Side-chain changes in a minibinder against a Bacillus class IV aminotransferase

Target, the aminotransferase: TVPAEKEGVILQVRRNTPEGPFRLKSHHFLNNLYGKRELGHDAAKEGIFLTEGGAVAEGIVSNIFWRKDGCVYTPSLDTGILDGVTRRYVIERLADMGIEVIQGVYPLEELLFADEAWMTNSVQEIVPFRRIGSTEFPGKDGNLSKRLQEAYTNDRKAAKDYI

Starting binder: GMDEVLADALELLEEMMAHVIADLESEQVRRGSRDWRERERRLAMLRRWHRIIKAMHREYRRRAGLN

Modelled complex:
């Protein structure tokens, strides 16, 4: 059972992924474990790592997106994050909708001042944040995250029908 | 305690394995092909270990007094 929305917790533990082509999901295990222990056991929460330089990186088990006005943003792969399968889906799907996802290195404030934010991963799919730190967000009432999850669900059903 | 630490590590491992399995399930490969058969073998192995890790996680949460 996936919560309809999440609370994002900004972790004090920083993401320690080296720059470069050697990004492997498994080499983060201890870093993720420290983050998980800081976060605790609440399924409605996701821990958000910042890079050592204070930029938004990724969740413990997710990638992070946000919308400000008509633009959508996500940290670039140069921050050392994993290029998740659902992350790639969201980028491509938004492009199909005429919305370019701008990838970059962003301070925490850019995420906190967003109009809408959500996380992605292959198990929970697309889940909006209702709060990050002390900042409130639309949560499940967010228009774009809702449209993305509907599209994801429809695309999954269409794939099952042909396989 | 140690049981709590182990429960947390097993929970994380369980989540990471679920993601690996989901990613493999999402790959578009032709049914019956060599790549498809290899993916199915890998999924079967991952699913078996995933069940084992889930059981271990549940046991250590119980020992630690967690849910």
């Amino acid at each position: 059972t996936v919560p309809a929305e999440k609370e994002g917790v900004i972790l004090q533990v920083r993401r320690n992924t080296p720059e470069g082509p050697f990004r492997l999901k498994s080499h983060h295990f201890l870093n993720n474990l420290y983050g998980k222990r800081e976060l605790g056991h609440d399924a409605a929460k996701e821990g958000i790592f910042l890079t050592e330089g204070g930029a938004v990186a990724e969740g413990i088990v997710s990638n992070i997106f946000w919308r400000k006005d008509g633009c959508v943003y996500t940290p670039s792969l140069d921050t050392g994050i994993l290029d998740g399968v659902t992350r790639r889906y969201v980028i491509e799907r938004l492009a199909d909708m005429g919305i370019e996802v701008i990838q970059g290195v962003y301070p925490l404030e850019e995420l906190l001042f967003a109009d809408e934010a959500w996380m992605t991963n292959s198990v929970q799919e697309i889940v909006p944040f209702r709060r990050i730190g002390s900042t409130e967000f639309p949560g499940k009432d967010g228009n774009l995250s809702k449209r993305l999850q509907e599209a994801y669900t429809n695309d999954r059903k269409a794939a099952k029908d042909y396989i | 305690g140690m049981d709590e630490v182990l429960a947390d590590a097993l929970e994380l491992l369980e989540e990471m394995m679920a993601h690996v399995i989901a990613d493999l399930e999402s790959e578009q490969v032709r049914r019956g092909s060599r790549d498809w058969r290899e993916r199915e073998r890998r999924l079967a192995m991952l699913r078996r270990w995933h069940r084992i890790i889930k059981a271990m996680h549940r046991e250590y949460r119980r020992r630690a007094g967690l849910n």

Every structure and every effect on binding here is a computed prediction, not a measurement.

The first mutant combines A9M and E15R in the binder's first helix, where Ala9 rests against target Phe29 and Leu33 and Glu15 forms a salt bridge with target Lys36. It is predicted to be a weaker binder than the starting design, which remains the working design. No reliable pose emerges. Methionine may crowd a snug site, and arginine would face a like charge.

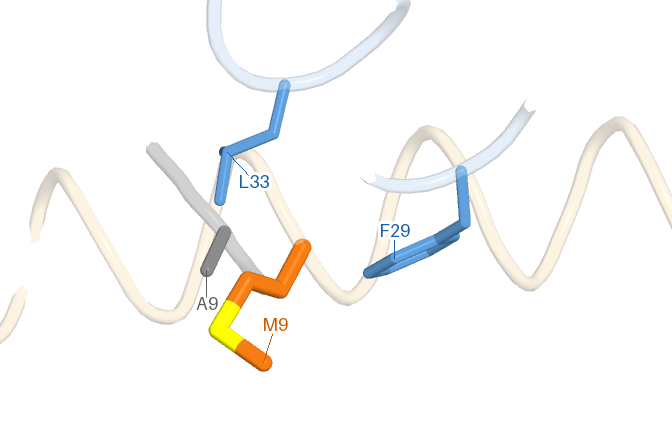
A9M beside target Phe29 and Leu33, with the old side chain gray, the new one orange and target residues blue. In every panel, a dashed line is a polar contact in that particular model; some don't hold up in repeat predictions, and the text doesn't count them.

V5L enlarges binder Val5, which only grazes target Arg37. The predicted outcome for engagement of the target is no real change. Leu5 reaches target Leu33 and Arg37, but this extra packing near the helix's start seems to add little, and valine stays.

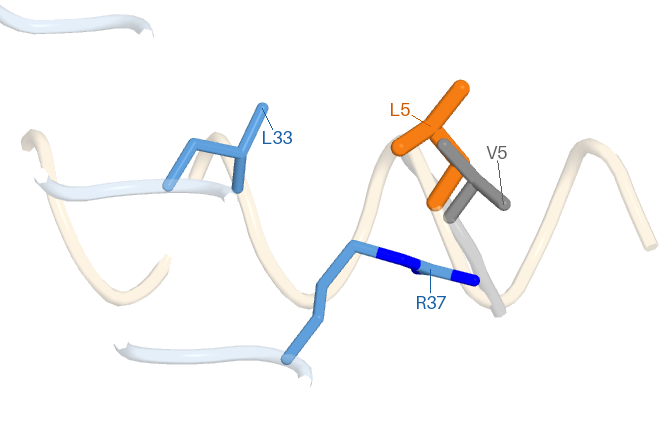
V5L with target Leu33 and Arg37.

L12T and D23I both fall in the first helix. Binder Leu12 nestles against target Phe29, Asn32 and Leu33, while Asp23 touches target Val85 and hydrogen-bonds to target Ser122. The modelled complex is likely far looser than with the working design, and its pose is uncertain. Threonine offers less hydrophobic surface and isoleucine cannot make that hydrogen bond, so either could be responsible.

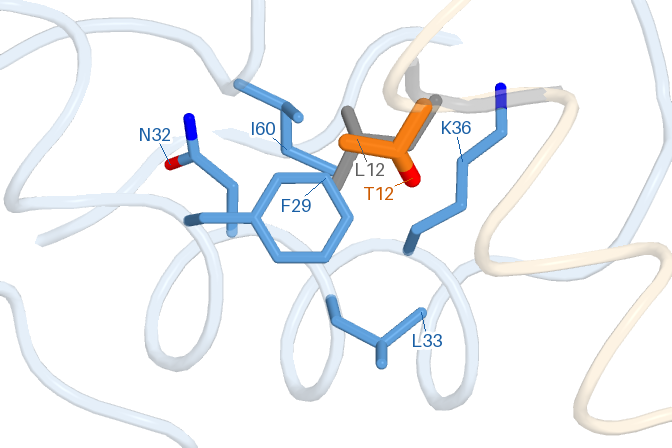
L12T laid onto the earlier pose, with target Phe29, Asn32, Leu33, Lys36 and Ile60.

E15P and D23E alter the binder's partners for target Lys36 and Ser122. This mutant is predicted to bind less tightly than the working design. It has no dependable pose. Proline removes the salt bridge and tends to break helices, and the longer glutamate may overshoot the serine.

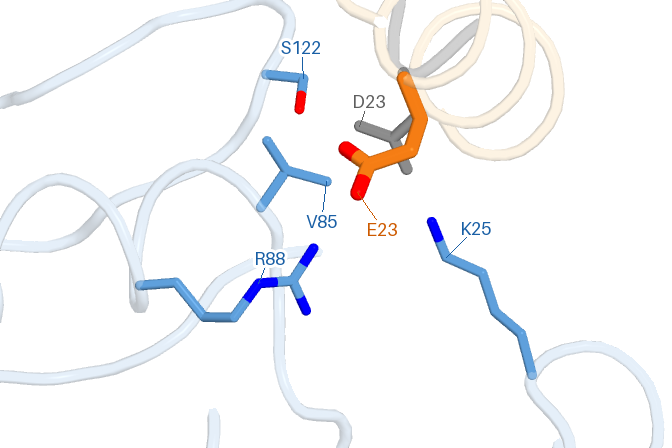
D23E laid onto the earlier pose, with target Lys25, Val85, Arg88 and Ser122.

Next come L13N and L66F. Binder Leu13 brushes target Phe29, and Leu66, in the tail, has no lasting contact. Versus the working design, this mutant is expected to be the weaker binder. Its placement is unresolved, though asparagine is a poor helix former and a poor neighbor for a phenyl ring, which may matter.

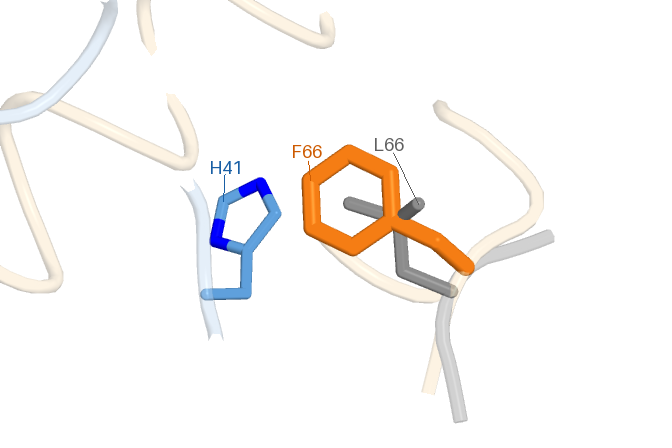
L66F with target His41.

D8H comes with L13M, again at the edge of target Phe29. Binder Asp8 lies against target Arg37, forms a salt bridge with it and hydrogen-bonds to target His41. With these replacements, predicted affinity falls. No convincing pose results. Losing the negative charge beside the arginine is a plausible cause, but the methionine cannot be cleared.

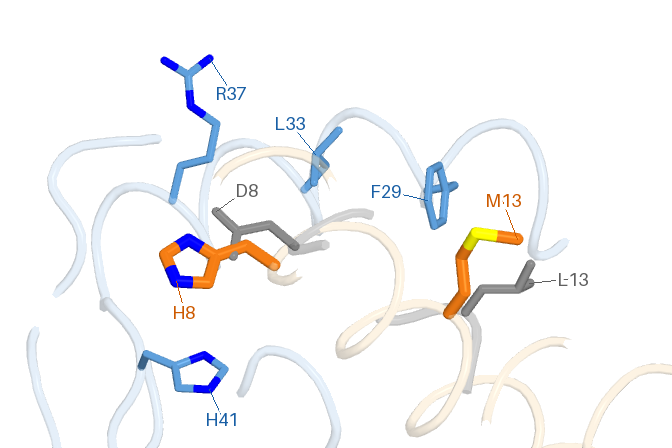
D8H and L13M with target Phe29, Leu33, Arg37 and His41.

V5E and M16D put acids into the first helix, where Val5 skims target Arg37 and Met16 leans on target Phe29. The mutant is a much weaker predicted binder than the working design, with no settled pose. Burying aspartate against an aromatic ring would be costly, although the two replacements cannot be separated.

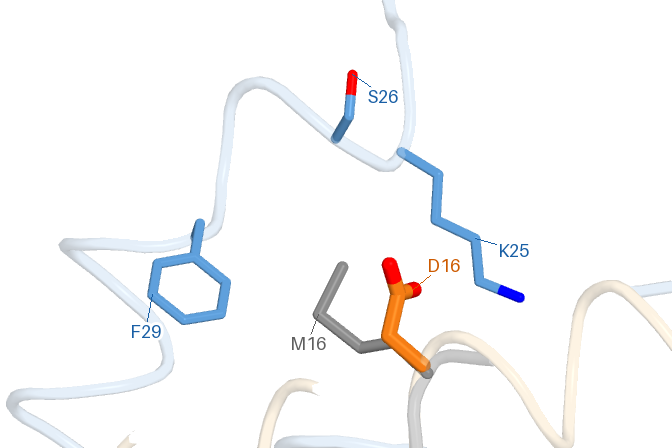
M16D laid onto the earlier pose, with target Lys25, Ser26 and Phe29.

S26N and Q28N sit where the first helix gives way to the loop. Binder Ser26 lightly touches target Val85, and Gln28 target Ala159. The computed effect on engagement is about nil, so neither is kept. Asn26 meets and hydrogen-bonds to target Arg156, while Asn28 holds no contact. These shifts may cancel or may both be minor.

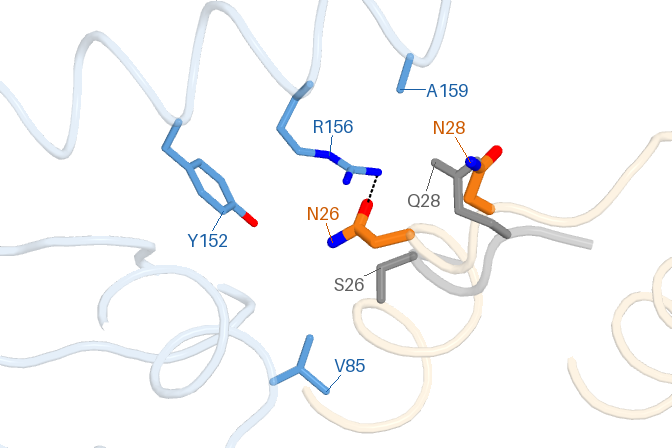
S26N and Q28N with target Val85, Tyr152, Arg156 and Ala159.

L12R changes the binder leucine lying against target Phe29, Asn32 and Leu33, and R61Q the second-helix arginine that hydrogen-bonds to target His41. The complex is predicted to be much looser than with the working design, and no pose can be trusted. A charge would suit that hydrophobic patch badly. Both mutants lacking Leu12 fare very poorly, though each carries another replacement.

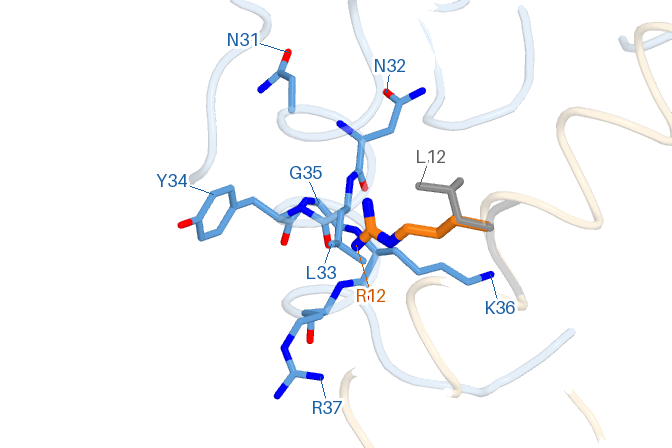
L12R laid onto the earlier pose, with target Asn31 through Arg37.

Q28R replaces the loop glutamine that grazes target Ala159, and E38R a second-helix glutamate with no regular contact. This mutant is expected to bind far more tightly, and it becomes the working design. The pose shifts, and Arg28 lies against target Val85, Tyr89 and Tyr152. Binder Asp35 gains a salt bridge with target Arg88, and binder Val5 and Leu13 settle onto target Arg37 and Phe29, while Met16 leaves Phe29. Arginine's long chain and flat tip suit tyrosine rings, which may explain the gain, but Arg38 could help indirectly without touching the target.

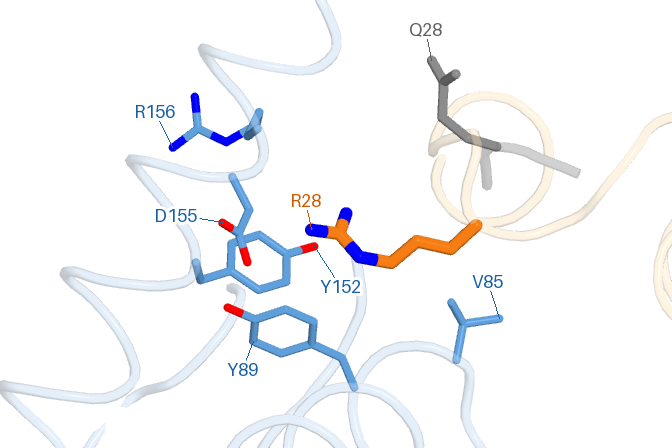
Q28R, the old binder laid onto the new pose, with target Val85, Tyr89, Tyr152, Asp155 and Arg156.

V20R and E25Q change first-helix residues with no steady hold on the target. Versus the new working design, the mutant is modelled as the weaker binder. Neither new side chain engages. Binder Met16 regains target Phe29, but binder Arg28 loses target Val85, Asp35 loses target Arg88, and Arg39 loses a hydrogen bond to the backbone of target Asp83. The harm appears indirect.

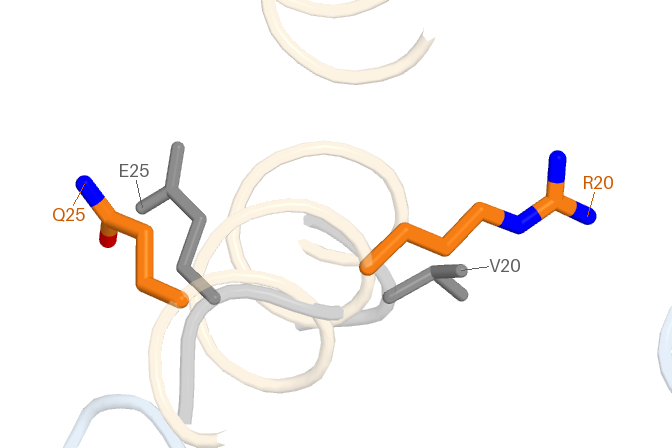
V20R and E25Q, with no target residue near enough to draw.

S33G removes a loop serine that makes no stable contact, and D35E lengthens the binder's partner for target Arg88. Modelled affinity falls sharply. Glu35 makes no salt bridge, and binder Leu13, Arg28 and Arg39 lose their contacts with target Phe29, Val85 and Asp83 respectively. Binder Met16 and Arg61 regain target Phe29 and His41. Glycine may loosen the loop that positions this region.

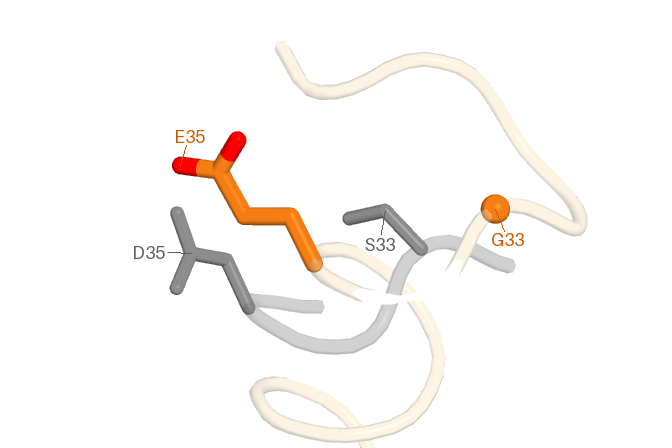
D35E and S33G, the old binder laid onto the new pose, with no target residue near enough to draw.

E27G trims a loop glutamate that just reaches target Ile163, and R42D reverses a second-helix charge with no consistent contact. The mutant is predicted to be a stronger binder, and both replacements join the working design. Neither new residue holds the target, so the contacts leave the gain unexplained.

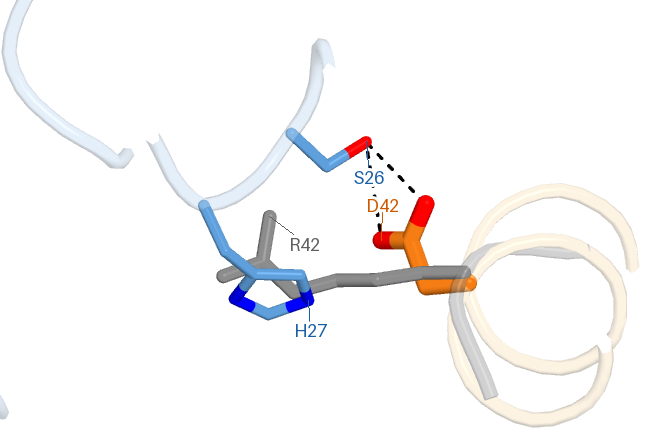
R42D with target Ser26 and His27.

R39Y replaces a second-helix arginine that sits near the like charge of target Arg88. The predicted outcome for engagement is a loss. Tyr39 rests on target Val85, yet relieving the apparent repulsion does not pay. Perhaps arginine's ability to hydrogen-bond to the backbone of target Asp83 matters more.

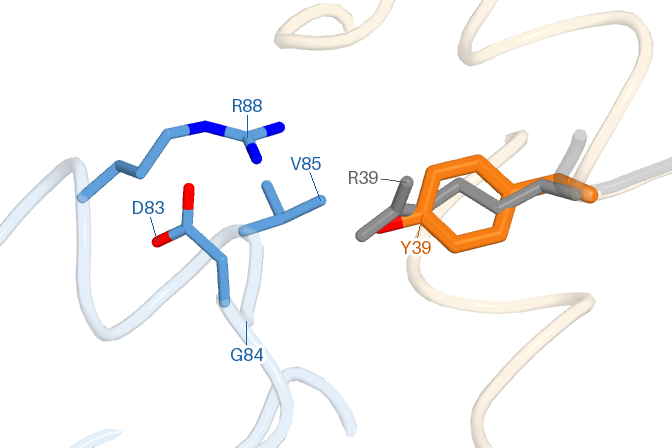
R39Y with target Asp83, Gly84, Val85 and Arg88.

A22Q enlarges a first-helix alanine pressed against target Ser122, and D42N neutralizes the recently added binder aspartate. The computed complex is likely far looser than with the working design, and no clear pose survives. Glutamine may not fit where the helix approaches so closely, though the lost charge could also count.

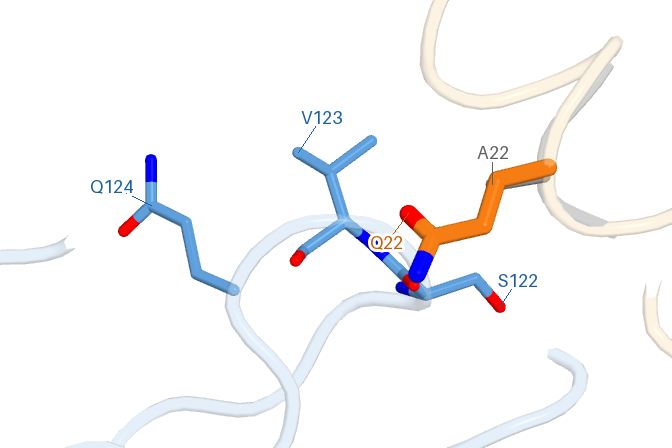
A22Q laid onto the earlier pose, with target Ser122, Val123 and Gln124.

A18G and R28G strip away side chains. Binder Ala18 glances off target Val123, and Arg28 lies on target Val85 and Tyr89. This mutant is predicted to bind far less tightly than the working design. The pose moves, and Gly18 keeps its faint contact while Gly28 has none. That fits an anchoring role for Arg28, but glycine could also destabilize the first helix.

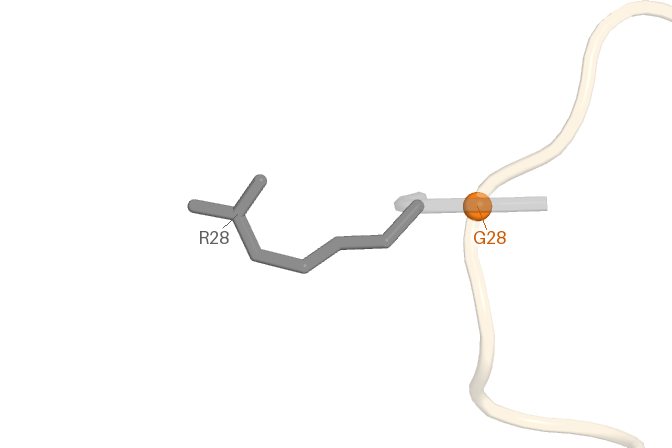
R28G, the old binder laid onto the new pose, with no target residue near enough to draw.

H19N changes the first-helix histidine that sits against target Val61, Asn121 and Val123. Versus the working design, this mutant is expected to be the stronger binder, and it takes over. Asn19 gives up Val61, keeps Asn121 and Val123, and hydrogen-bonds to the backbone of target Ser122 and Val123. Binder Asp42 now touches target Leu24, and binder Trp49 reaches target Ser26 and Phe29. The compact amide seems to match this loop's backbone better than the ring.

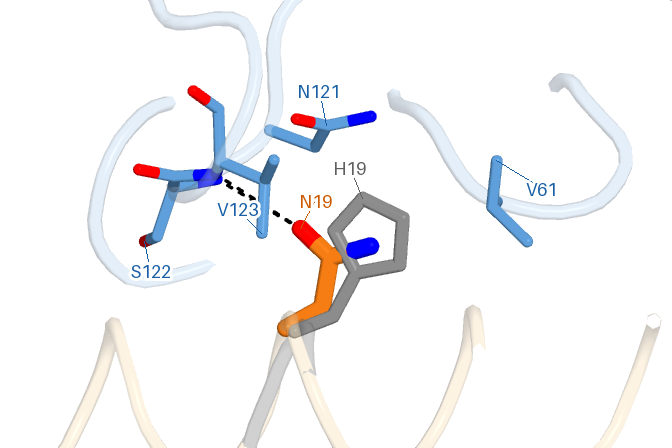
H19N with target Val61, Asn121, Ser122 and Val123.

D35E returns, again altering the partner of target Arg88, now with A64V at a second-helix position away from the interface. Predicted affinity holds steady, and neither is adopted. Glu35 keeps the salt bridge, Val64 stays clear of the target, and binder Trp49 loses target Ser26 and Phe29. Glutamate can apparently serve here, so the earlier drop may reflect S33G or the different background.

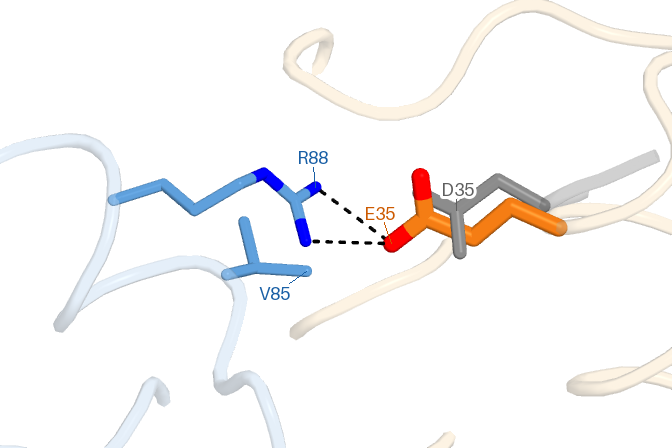
D35E with target Val85 and Arg88.

M45L replaces a second-helix methionine resting on target Leu24. The mutant is predicted to be about as effective a binder as the working design, which keeps methionine. Leu45 has no steady contact and binder Trp49 slips off target Ser26, suggesting that both contacts are dispensable.

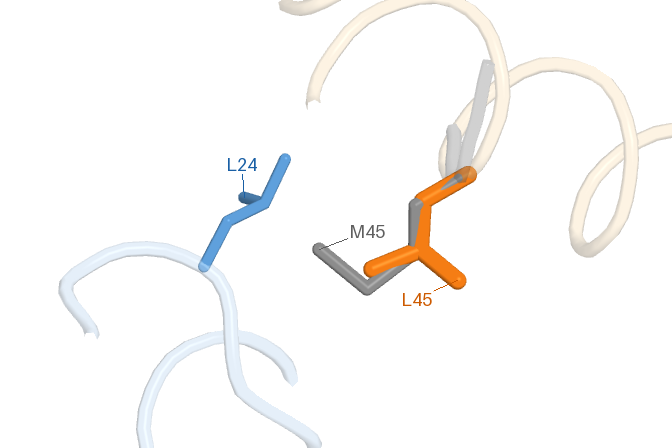
M45L with target Leu24.

The best design overall carries H19N, E27G, Q28R, E38R and R42D. It is predicted to bind far better than the start, with a confidently modelled interface.

Final binder: GMDEVLADALELLEEMMANVIADLESGRVRRGSRDWRRRERDLAMLRRWHRIIKAMHREYRRRAGLN

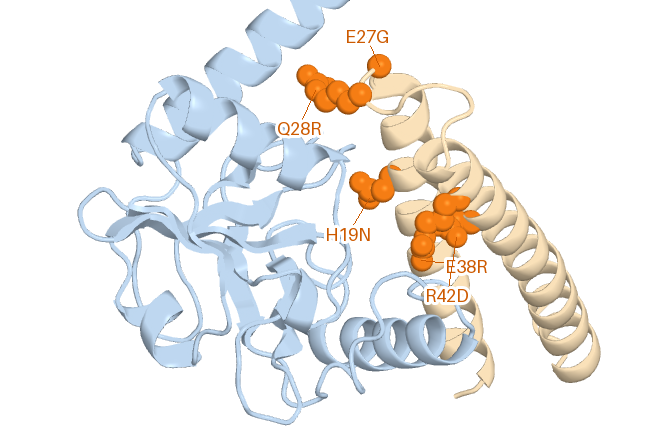
The whole final complex, target pale blue and binder pale orange, with side chains that differ from the start as orange spheres.

For this target, the predictions favor hydrophobic cover for its Phe29 and Leu33, from binder Leu12 with Ala9, Leu13 and Met16, bordered by acids at binder positions 8, 11 and 15 facing its Lys36, Arg37 and His41. At the target's Asn121 to Val123 loop, they favor binder Asn19 for backbone hydrogen bonds, a small Ala22, and Asp23 for target Ser122. Further along, they favor binder Arg28 against target Val85, Tyr89 and Tyr152, an acid at binder position 35 for target Arg88, and binder Arg39 near the backbone of target Asp83.

They disfavor polar or charged residues on the hydrophobic patch, loss of those acids, bulk at binder position 22, tyrosine at 39, and proline or glycine within the first helix. Most of this is inferred from paired replacements, so the single changes at binder positions 19 and 39 offer the most direct evidence.